User: The target is a Cupin 2 conserved barrel domain-containing protein from Agaricomycetidae, possibly one domain of it. What site does this 86-residue minibinder cover?

Target: MSDPLVDDSWSIRKGVTMAILQDPLRIRVHATGDEEPFEVPPHWHAAHDEQHVVLKGRAQITQDGVSRVIGPEDGVCVTRRGVVHSLKSFPGEETIIEETTLPSVETTAQKILFFRNMFVPGMLQSFLGIMQIFYYGDAYPEFPTGVRWLEWLVVVVAGGWLAPLFGFQLPDKRLRLDPKRFPPNKKY

Starting binder: MDRDDQFALGREFFDDDPMLYLNLFMLAFRSPEIRRRTSVLIRLARRRIPDREDKLAFLRRVLRAAFDGADGPAFRALFREVRRYR

Structure prediction before any mutation:
């Protein structure tokens, strides 16, 4: 049984693990293909870009409503900030995909905190808890209206202001595994 | 708005599928039609599917359909599936 606050890897669903890797600092998602695929719903980021590399198998990435299937031959797939994107693997297929961020390793460390806090029991069980995780993770959901300002406002107000007012606190404000590996998040 | 039912299901299955909880939450941001059809299917699954593993598998299919933007025939197929349990 993995603990996302302590371990370098943890289960995000049956047959799918997430892991923190070093040299370089990066996030690996592994869907074995024997169980469930991974699925990431549409969202966007205000302050960082994402880079994805498929190491094995294939994944579907959707960027501003345009879908394509990527594999190892495609190299680095970049999703710029502001671009609504989603990501999934395919049932029955093993997929290994890695994520890093731009502009710096600090933003990758911030992404790792986002994932660690997201999978702590209790954090995904309330609106304000989720909004707080999104706020510190620089993540914004896509609304049907497509209005980025409203999406941003909901996360900032609910996650940045209301959540701490109502006593919500992130379980990990700094990465606690090794401070040399994980530089501090400026929002924490 | 069935947020209490959705969160209750997410809590029930958190250890099995933590992403299920997030996906149930993200339904709030889908179109009203997708939200409505998905919410009905979630309620029916809760009421009609007694086996825990079958319920989880069905919920995953419903959420996949919702996030893929499934059309009426896809949702009708899910309604037929849930009826097979009673």
């Amino acid at each position: 049984m993995s603990d996302p606050l302590v371990d370098d890897s943890w289960s995000i669903r049956k047959g799918v693990t997430m892991a923190i890797l070093q040299d370089p600092l990066r996030i690996r998602v592994h869907a074995t293909g024997d169980e469930e695929p991974f699925e990431v719903p549409p969202h966007w980021h205000a302050a960082h870009d994402e880079q994805h590399v498929v190491l094995k198998g294939r994944a579907q990435i959707t960027q501003d409503g345009v879908s394509r299937v990527i594999g190892p031959e495609d190299g680095v797939c970049v999703t710029r900030r502001g671009v609504v994107h989603s990501l999934k693997s395919f049932p029955g297929e093993e997929t290994i995909i890695e994520e890093t961020t731009l502009p710096s390793v600090e933003t990758t460390a911030q992404k790792i905190l986002f994932f660690r806090n997201m999978f702590v029991p209790g954090m995904l069980q309330s609106f304000l808890g989720i909004m707080q995780i999104f706020y510190y993770g620089d993540a914004y959901p896509e609304f049907p209206t497509g209005v980025r300002w409203l999406e941003w406002l909901v996360v900032v107000v609910a996650g940045g202001w209301l959540a701490p007012l109502f006593g919500f606190q992130l379980p990990d404000k700094r990465l606690r595994l090794d401070p040399k590996r994980f530089p501090p998040n400026k929002k924490y | 708005m069935d947020r209490d039912d959705q969160f209750a299901l997410g809590r029930e299955f958190f250890d099995d599928d933590p992403m299920l909880y997030l996906n149930l939450f993200m339904l709030a941001f889908r179109s009203p039609e997708i939200r409505r059809r998905t919410s009905v299917l979630i309620r029916l699954a809760r009421r009609r599917i007694p086996d825990r593993e079958d319920k989880l598998a069905f919920l995953r299919r419903v959420l996949r359909a919702a996030f893929d933007g499934a059309d009426g025939p896809a949702f009708r197929a899910l309604f037929r599936e849930v009826r097979r349990y009673r």

Advisor: It covers a hydrophobic patch formed by the target's helices and loops, bordered by charged residues such as Arg13, Glu39 and Lys88. All structures here are computed, so every effect on binding is a prediction, not a measurement.

User: With the start as the reference, what do binder edits aspartate 17 to glutamine and serine 31 to leucine do?

Advisor: Both sit in loops: Asp17 forms a salt bridge with target Arg13, and Ser31 grazes target Pro144. The pair is predicted to be severely damaging. No reliable pose emerges; losing the charge may contribute.

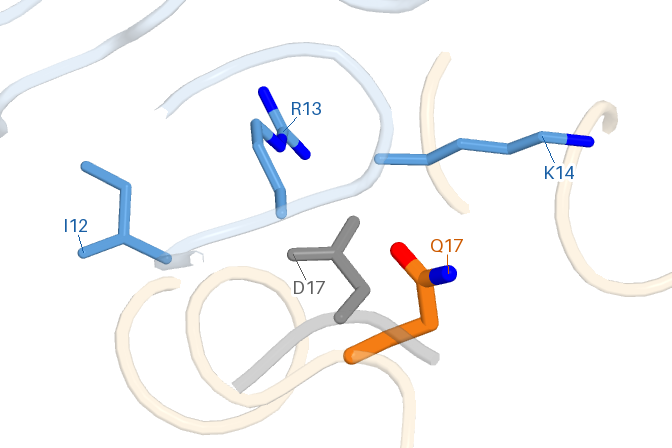
Aspartate 17 to glutamine on the reference pose, with the old side chain gray, the new orange, and target Ile12, Arg13 and Lys14 blue. In every panel, a dashed line is a polar contact in that particular model; the text follows the consensus of the predictions, so the two can differ.

User: And proline 18 to phenylalanine with asparagine 23 to phenylalanine?

Advisor: In helix 2, Pro18 rests on target Ile12 and Phe119, while Asn23 skims target Glu39 and Pro41. This round is predicted to be very damaging. The binder cannot be placed confidently, perhaps because the rings crowd the interface.

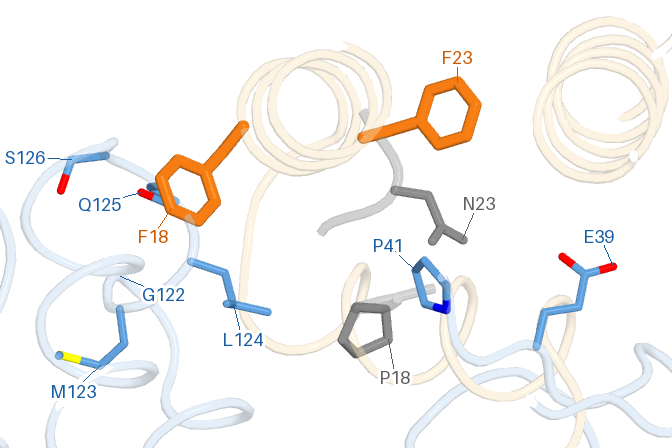
Proline 18 and asparagine 23 to phenylalanine on the reference pose, near target Glu39, Pro41 and Leu124.

User: Tyrosine 21 to isoleucine with methionine 26 to glutamate?

Advisor: On helix 2, Tyr21 hydrogen-bonds to the target backbone from Leu124 to Ser126, and Met26 lies against target Pro41, Phe134 and Pro141. The predicted effect is heavily damaging. No dependable pose results, and burying a charge among nonpolar residues is a plausible cost.

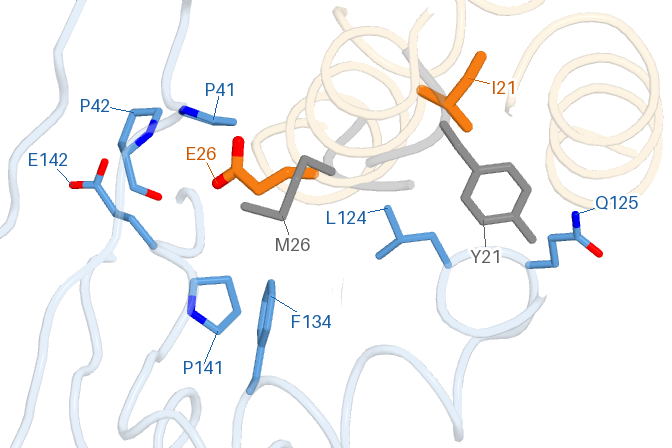
Tyrosine 21 to isoleucine and methionine 26 to glutamate on the reference pose, near target Leu124 and Phe134.

User: Methionine 26 to isoleucine with arginine 30 to aspartate?

Advisor: Met26 has those same three partners, and Arg30 brushes target Pro144. These edits are predicted to be strongly damaging. Asp30 keeps that light touch, but Ile26 misses target Pro141, and binder Arg64 loses its salt bridge to target Glu39. Branched isoleucine may lack methionine's reach.

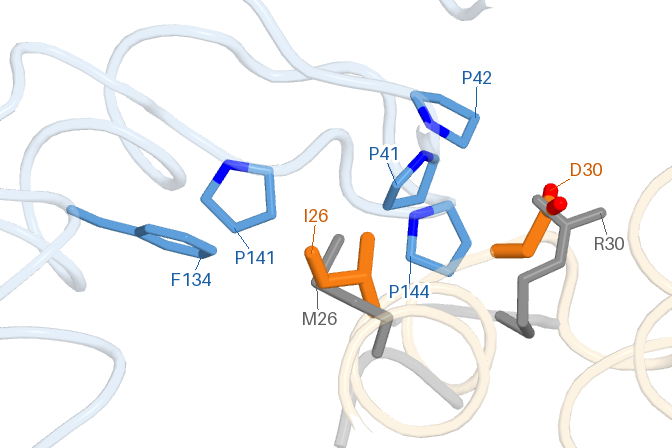
Methionine 26 to isoleucine and arginine 30 to aspartate, with target Pro41, Pro141 and Pro144.

User: What about phenylalanine 14 to asparagine with proline 18 to leucine?

Advisor: Phe14, in helix 1, contacts target Pro121 and Leu124; Pro18 meets target Ile12 and Phe119. The combination is predicted to be severely damaging. Its pose is uncertain. Proline often suits a helix's start, so replacing it may unsettle helix 2.

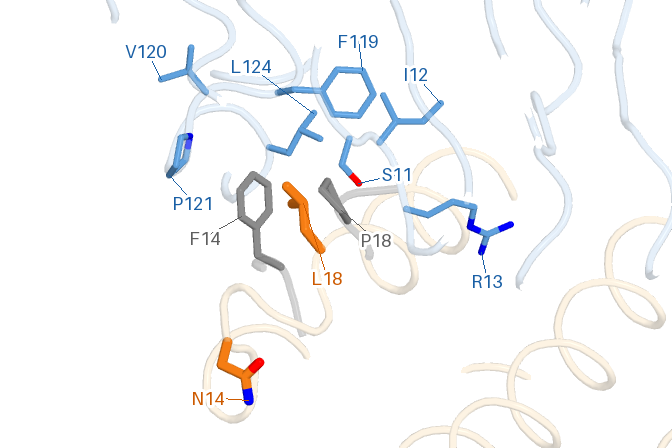
Phenylalanine 14 to asparagine and proline 18 to leucine on the reference pose, near target Phe119 and Pro121.

User: Aspartate 17 to alanine with arginine 64 to lysine?

Advisor: Asp17 pairs with target Arg13, and Arg64, in helix 4, with target Glu39. A very damaging effect is predicted, with no trustworthy pose. Lysine keeps its position's charge, making alanine the likelier culprit, though neither edit is isolated.

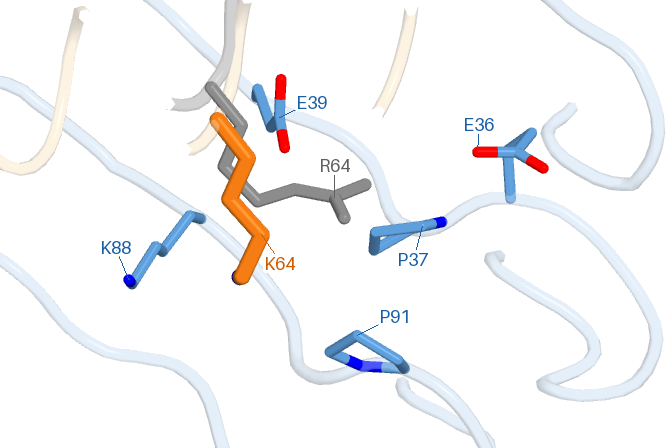
Arginine 64 to lysine on the reference pose, near target Glu36, Pro37 and Glu39.

User: Aspartate 16 to leucine with phenylalanine 25 to glycine?

Advisor: Asp16, ending helix 1, just reaches target Arg13 and Lys14; Phe25, in helix 2, nestles against target Phe127, Ile130 and Met131. The round is predicted to be heavily damaging. Placement is unresolved. Glycine removes the ring and probably loosens the helix too.

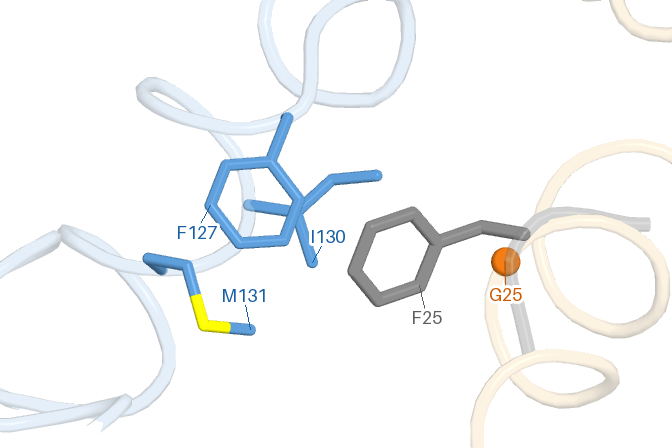
Phenylalanine 25 to glycine on the reference pose, near target Phe127, Ile130 and Met131.

User: Arginine 11 to lysine with aspartate 17 to proline?

Advisor: Arg11, in helix 1, leans on target Gln125, and Asp17 bridges to target Arg13. Together the edits are predicted to be strongly damaging. There is no clear pose; proline removes the charge and may distort the loop.

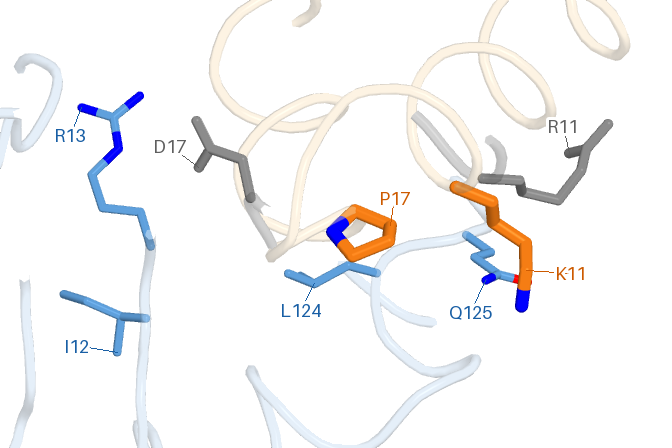
Arginine 11 to lysine and aspartate 17 to proline on the reference pose, near target Arg13 and Gln125.

User: How about methionine 26 to tyrosine with phenylalanine 29 to tyrosine?

Advisor: Met26 touches target Pro41, Phe134 and Pro141; Phe29, a turn along, touches target Pro141 and Phe143. This is predicted to be very damaging. Tyr26 hydrogen-bonds to the backbone of target Pro42 but loses Phe134, while Tyr29 trades target Pro141 for Phe127. The larger, more polar side chains may fit poorly here.

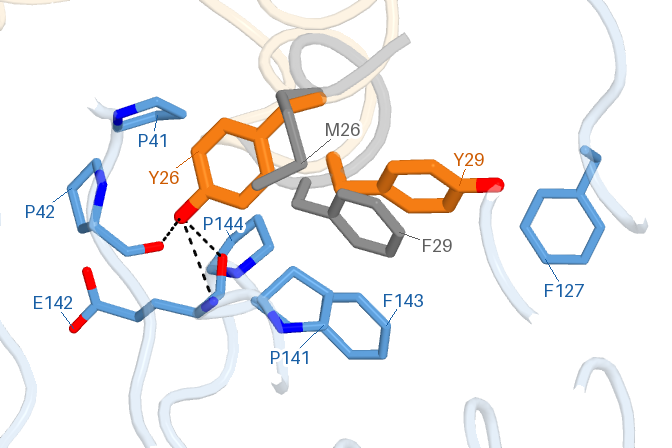
Methionine 26 and phenylalanine 29 to tyrosine, with target Pro42, Phe127 and Phe143.

User: Phenylalanine 14 to glycine with tyrosine 21 to isoleucine?

Advisor: Phe14 covers target Pro121 and Leu124, while Tyr21 contacts target Leu124, Gln125 and Ile130 besides making its backbone hydrogen bonds. The pair is predicted to be strongly advantageous and becomes the reference. Gly14 has no stable contact and Ile21 keeps only target Leu124, but binder Met19 gains target Arg13, Phe38 and Glu39. Removing two rings may let the binder settle differently. Ile21 also appears in round three, suggesting that the trouble there is Glu26, or that Ile21 needs Gly14.

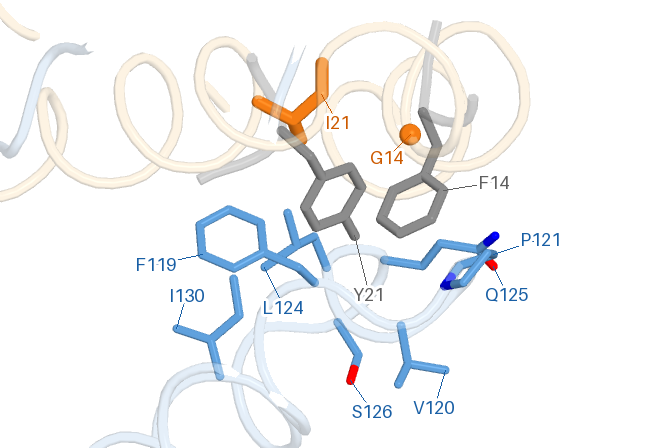
Phenylalanine 14 to glycine and tyrosine 21 to isoleucine, with target Pro121, Leu124 and Gln125.

User: Glutamine 6 to serine with proline 18 to valine?

Advisor: Gln6, in helix 1, hydrogen-bonds to the backbone of target Leu124; Pro18 still meets target Ile12 and Phe119. The predicted result is severely damaging. Ser6 makes no lasting contact, Val18 swaps target Ile12 for Leu124, and binder Met19 loses its backbone hydrogen bond to target Ile12. The start of helix 2 may be displaced.

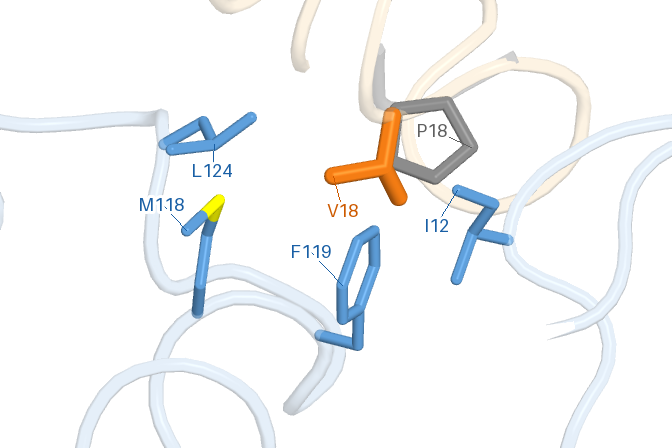
Proline 18 to valine, with target Ile12, Phe119 and Leu124.

User: Aspartate 15 to tryptophan with serine 31 to tyrosine?

Advisor: Asp15, in helix 1, grazes target Pro121, as Ser31 does target Pro144. This round is predicted to be heavily damaging. Both rings pack against those prolines, so the contacts do not explain the result.

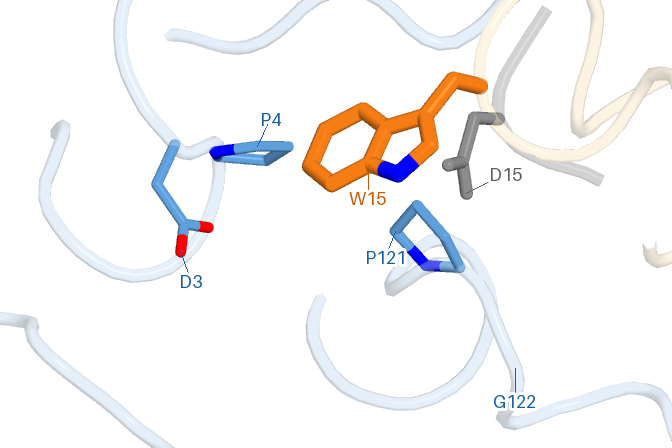
Aspartate 15 to tryptophan, with target Pro121 and Gly122.

User: Aspartate 17 to valine with asparagine 23 to leucine?

Advisor: Asp17 holds target Arg13, and Asn23 now hydrogen-bonds to the backbone of target Glu39. Replacing both is predicted to be strongly damaging. No reliable pose remains, plausibly because nonpolar side chains can make neither bond.

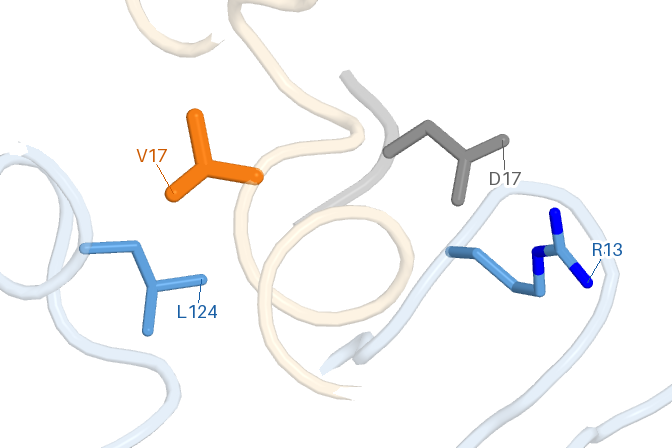
Aspartate 17 to valine on the reference pose, with target Arg13 and Leu124.

User: What of methionine 19 to leucine with phenylalanine 29 to leucine?

Advisor: Met19, early in helix 2, contacts target Ile12, Arg13, Phe38 and Glu39; Phe29 contacts target Pro141 and Phe143. The edits are predicted to be advantageous, and both join the reference. Leu19 meets target Ile12, Arg13 and Phe119, and Leu29 retains both partners. Binder Leu22, Met26 and Leu27 gain target Ile130, His43 and Pro41 respectively, suggesting a better seated helix.

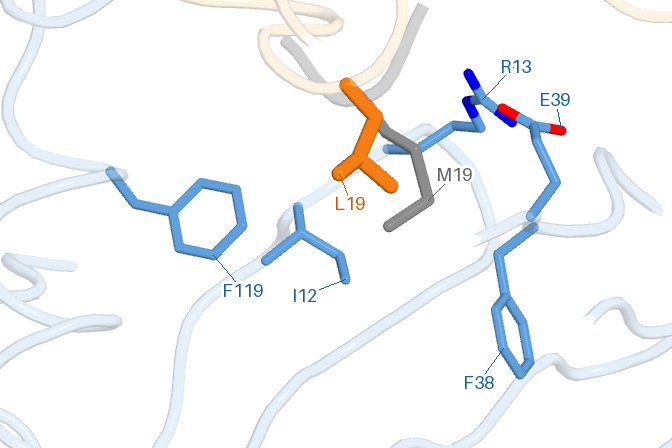
Methionine 19 to leucine, with target Ile12, Arg13 and Phe119.

User: Leucine 22 to alanine with leucine 27 to serine?

Advisor: Leu22 sits among target Met118, Leu124, Ile130 and Phe134, and Leu27 against target Pro41. A severely damaging effect is predicted. The pose becomes uncertain, probably because small side chains leave hydrophobic surface uncovered.

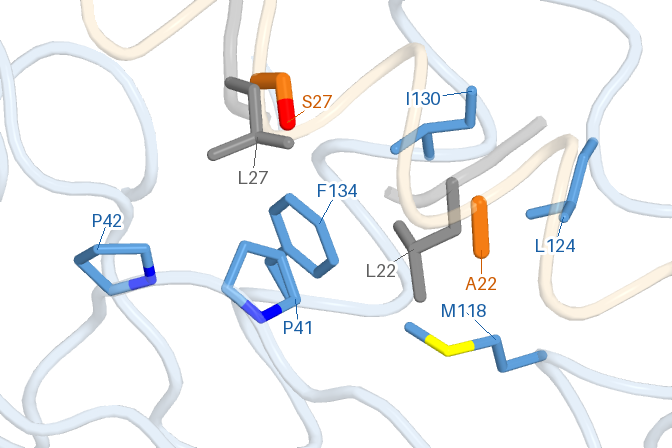
Leucine 22 to alanine and leucine 27 to serine on the reference pose, near target Pro41, Met118 and Phe134.

User: Arginine 11 to threonine with leucine 63 to tyrosine?

Advisor: Arg11 now only brushes target Gln125; Leu63, in helix 4, rests on target Glu39. The pair is predicted to be very damaging. Thr11 keeps the faint contact, and Tyr63 hydrogen-bonds to target Glu39 while binder Asn23 loses its bond there, hinting at competition. Binder Leu22 also loses target Ile130.

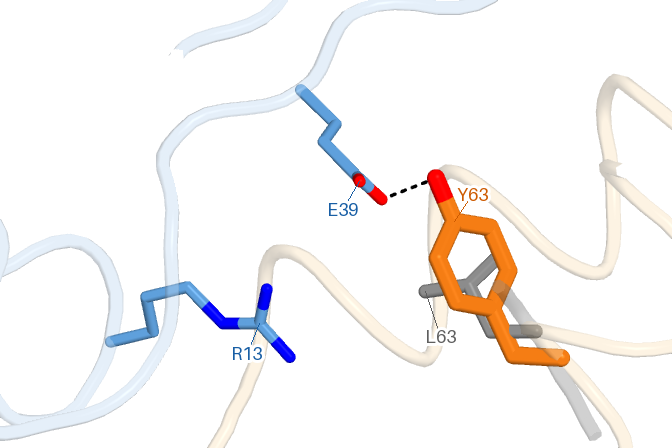
Leucine 63 to tyrosine, with target Arg13 and Glu39.

User: Aspartate 17 to tyrosine with leucine 19 to tryptophan?

Advisor: Asp17 pairs with target Arg13, and Leu19 touches target Ile12, Arg13 and Phe119. This round is predicted to be damaging. Trp19 reaches target Met18, Phe115 and Met118, but Tyr17 finds no steady partner, and binder Leu22 loses target Leu124 and Ile130. The added packing apparently cannot offset those losses.

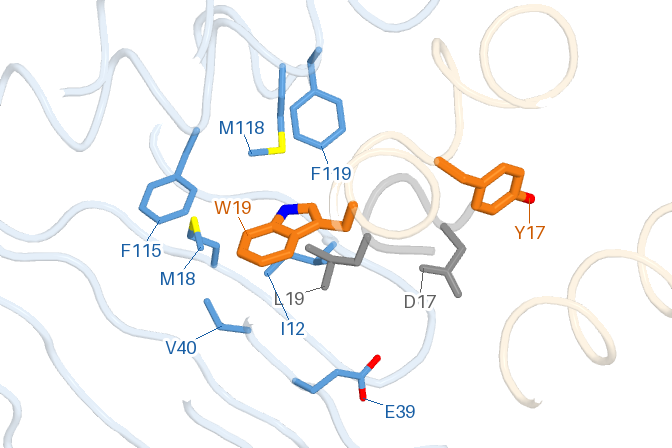
Aspartate 17 to tyrosine and leucine 19 to tryptophan, with target Ile12, Phe115 and Phe119.

User: Which design ranks highest overall?

Advisor: The round fourteen design, predicted to be far better than the start. It carries phenylalanine 14 to glycine, tyrosine 21 to isoleucine, methionine 19 to leucine and phenylalanine 29 to leucine.

Sequence: MDRDDQFALGREFGDDDPLLILNLFMLALRSPEIRRRTSVLIRLARRRIPDREDKLAFLRRVLRAAFDGADGPAFRALFREVRRYR

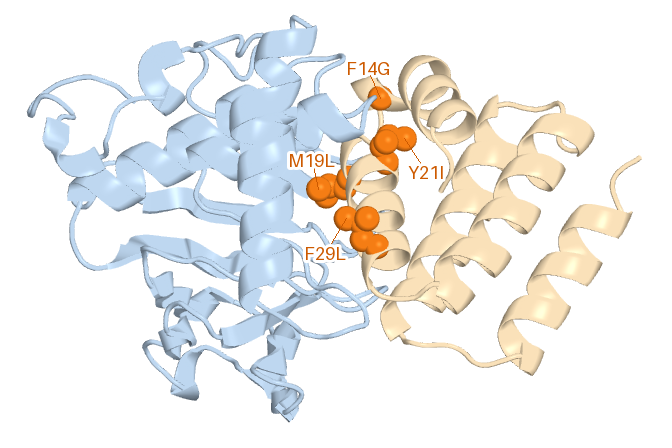
The final complex, with the target pale blue, the binder pale orange and side chains differing from the start as orange spheres.

User: What does this target want from a binder?

Advisor: The predictions favor a hydrophobic face on binder helix 2: Leu19 against target Ile12 and Phe119, Leu22 and Phe25 around target Ile130, flexible Met26 between target Pro41 and Phe134, and Leu29 against target Phe143. Around it, they favor acidic Asp17 for target Arg13, proline at 18, and the amides Gln6 and Asn23 for target backbone hydrogen bonds, with smaller residues at 14 and 21 together.

Since every round pairs two edits, single-position preferences remain inferences. The predictions argue against removing the charge at 17, shrinking 22 or 25, putting charged, branched or aromatic residues at 26, and adding large rings at the rim merely to gain contact.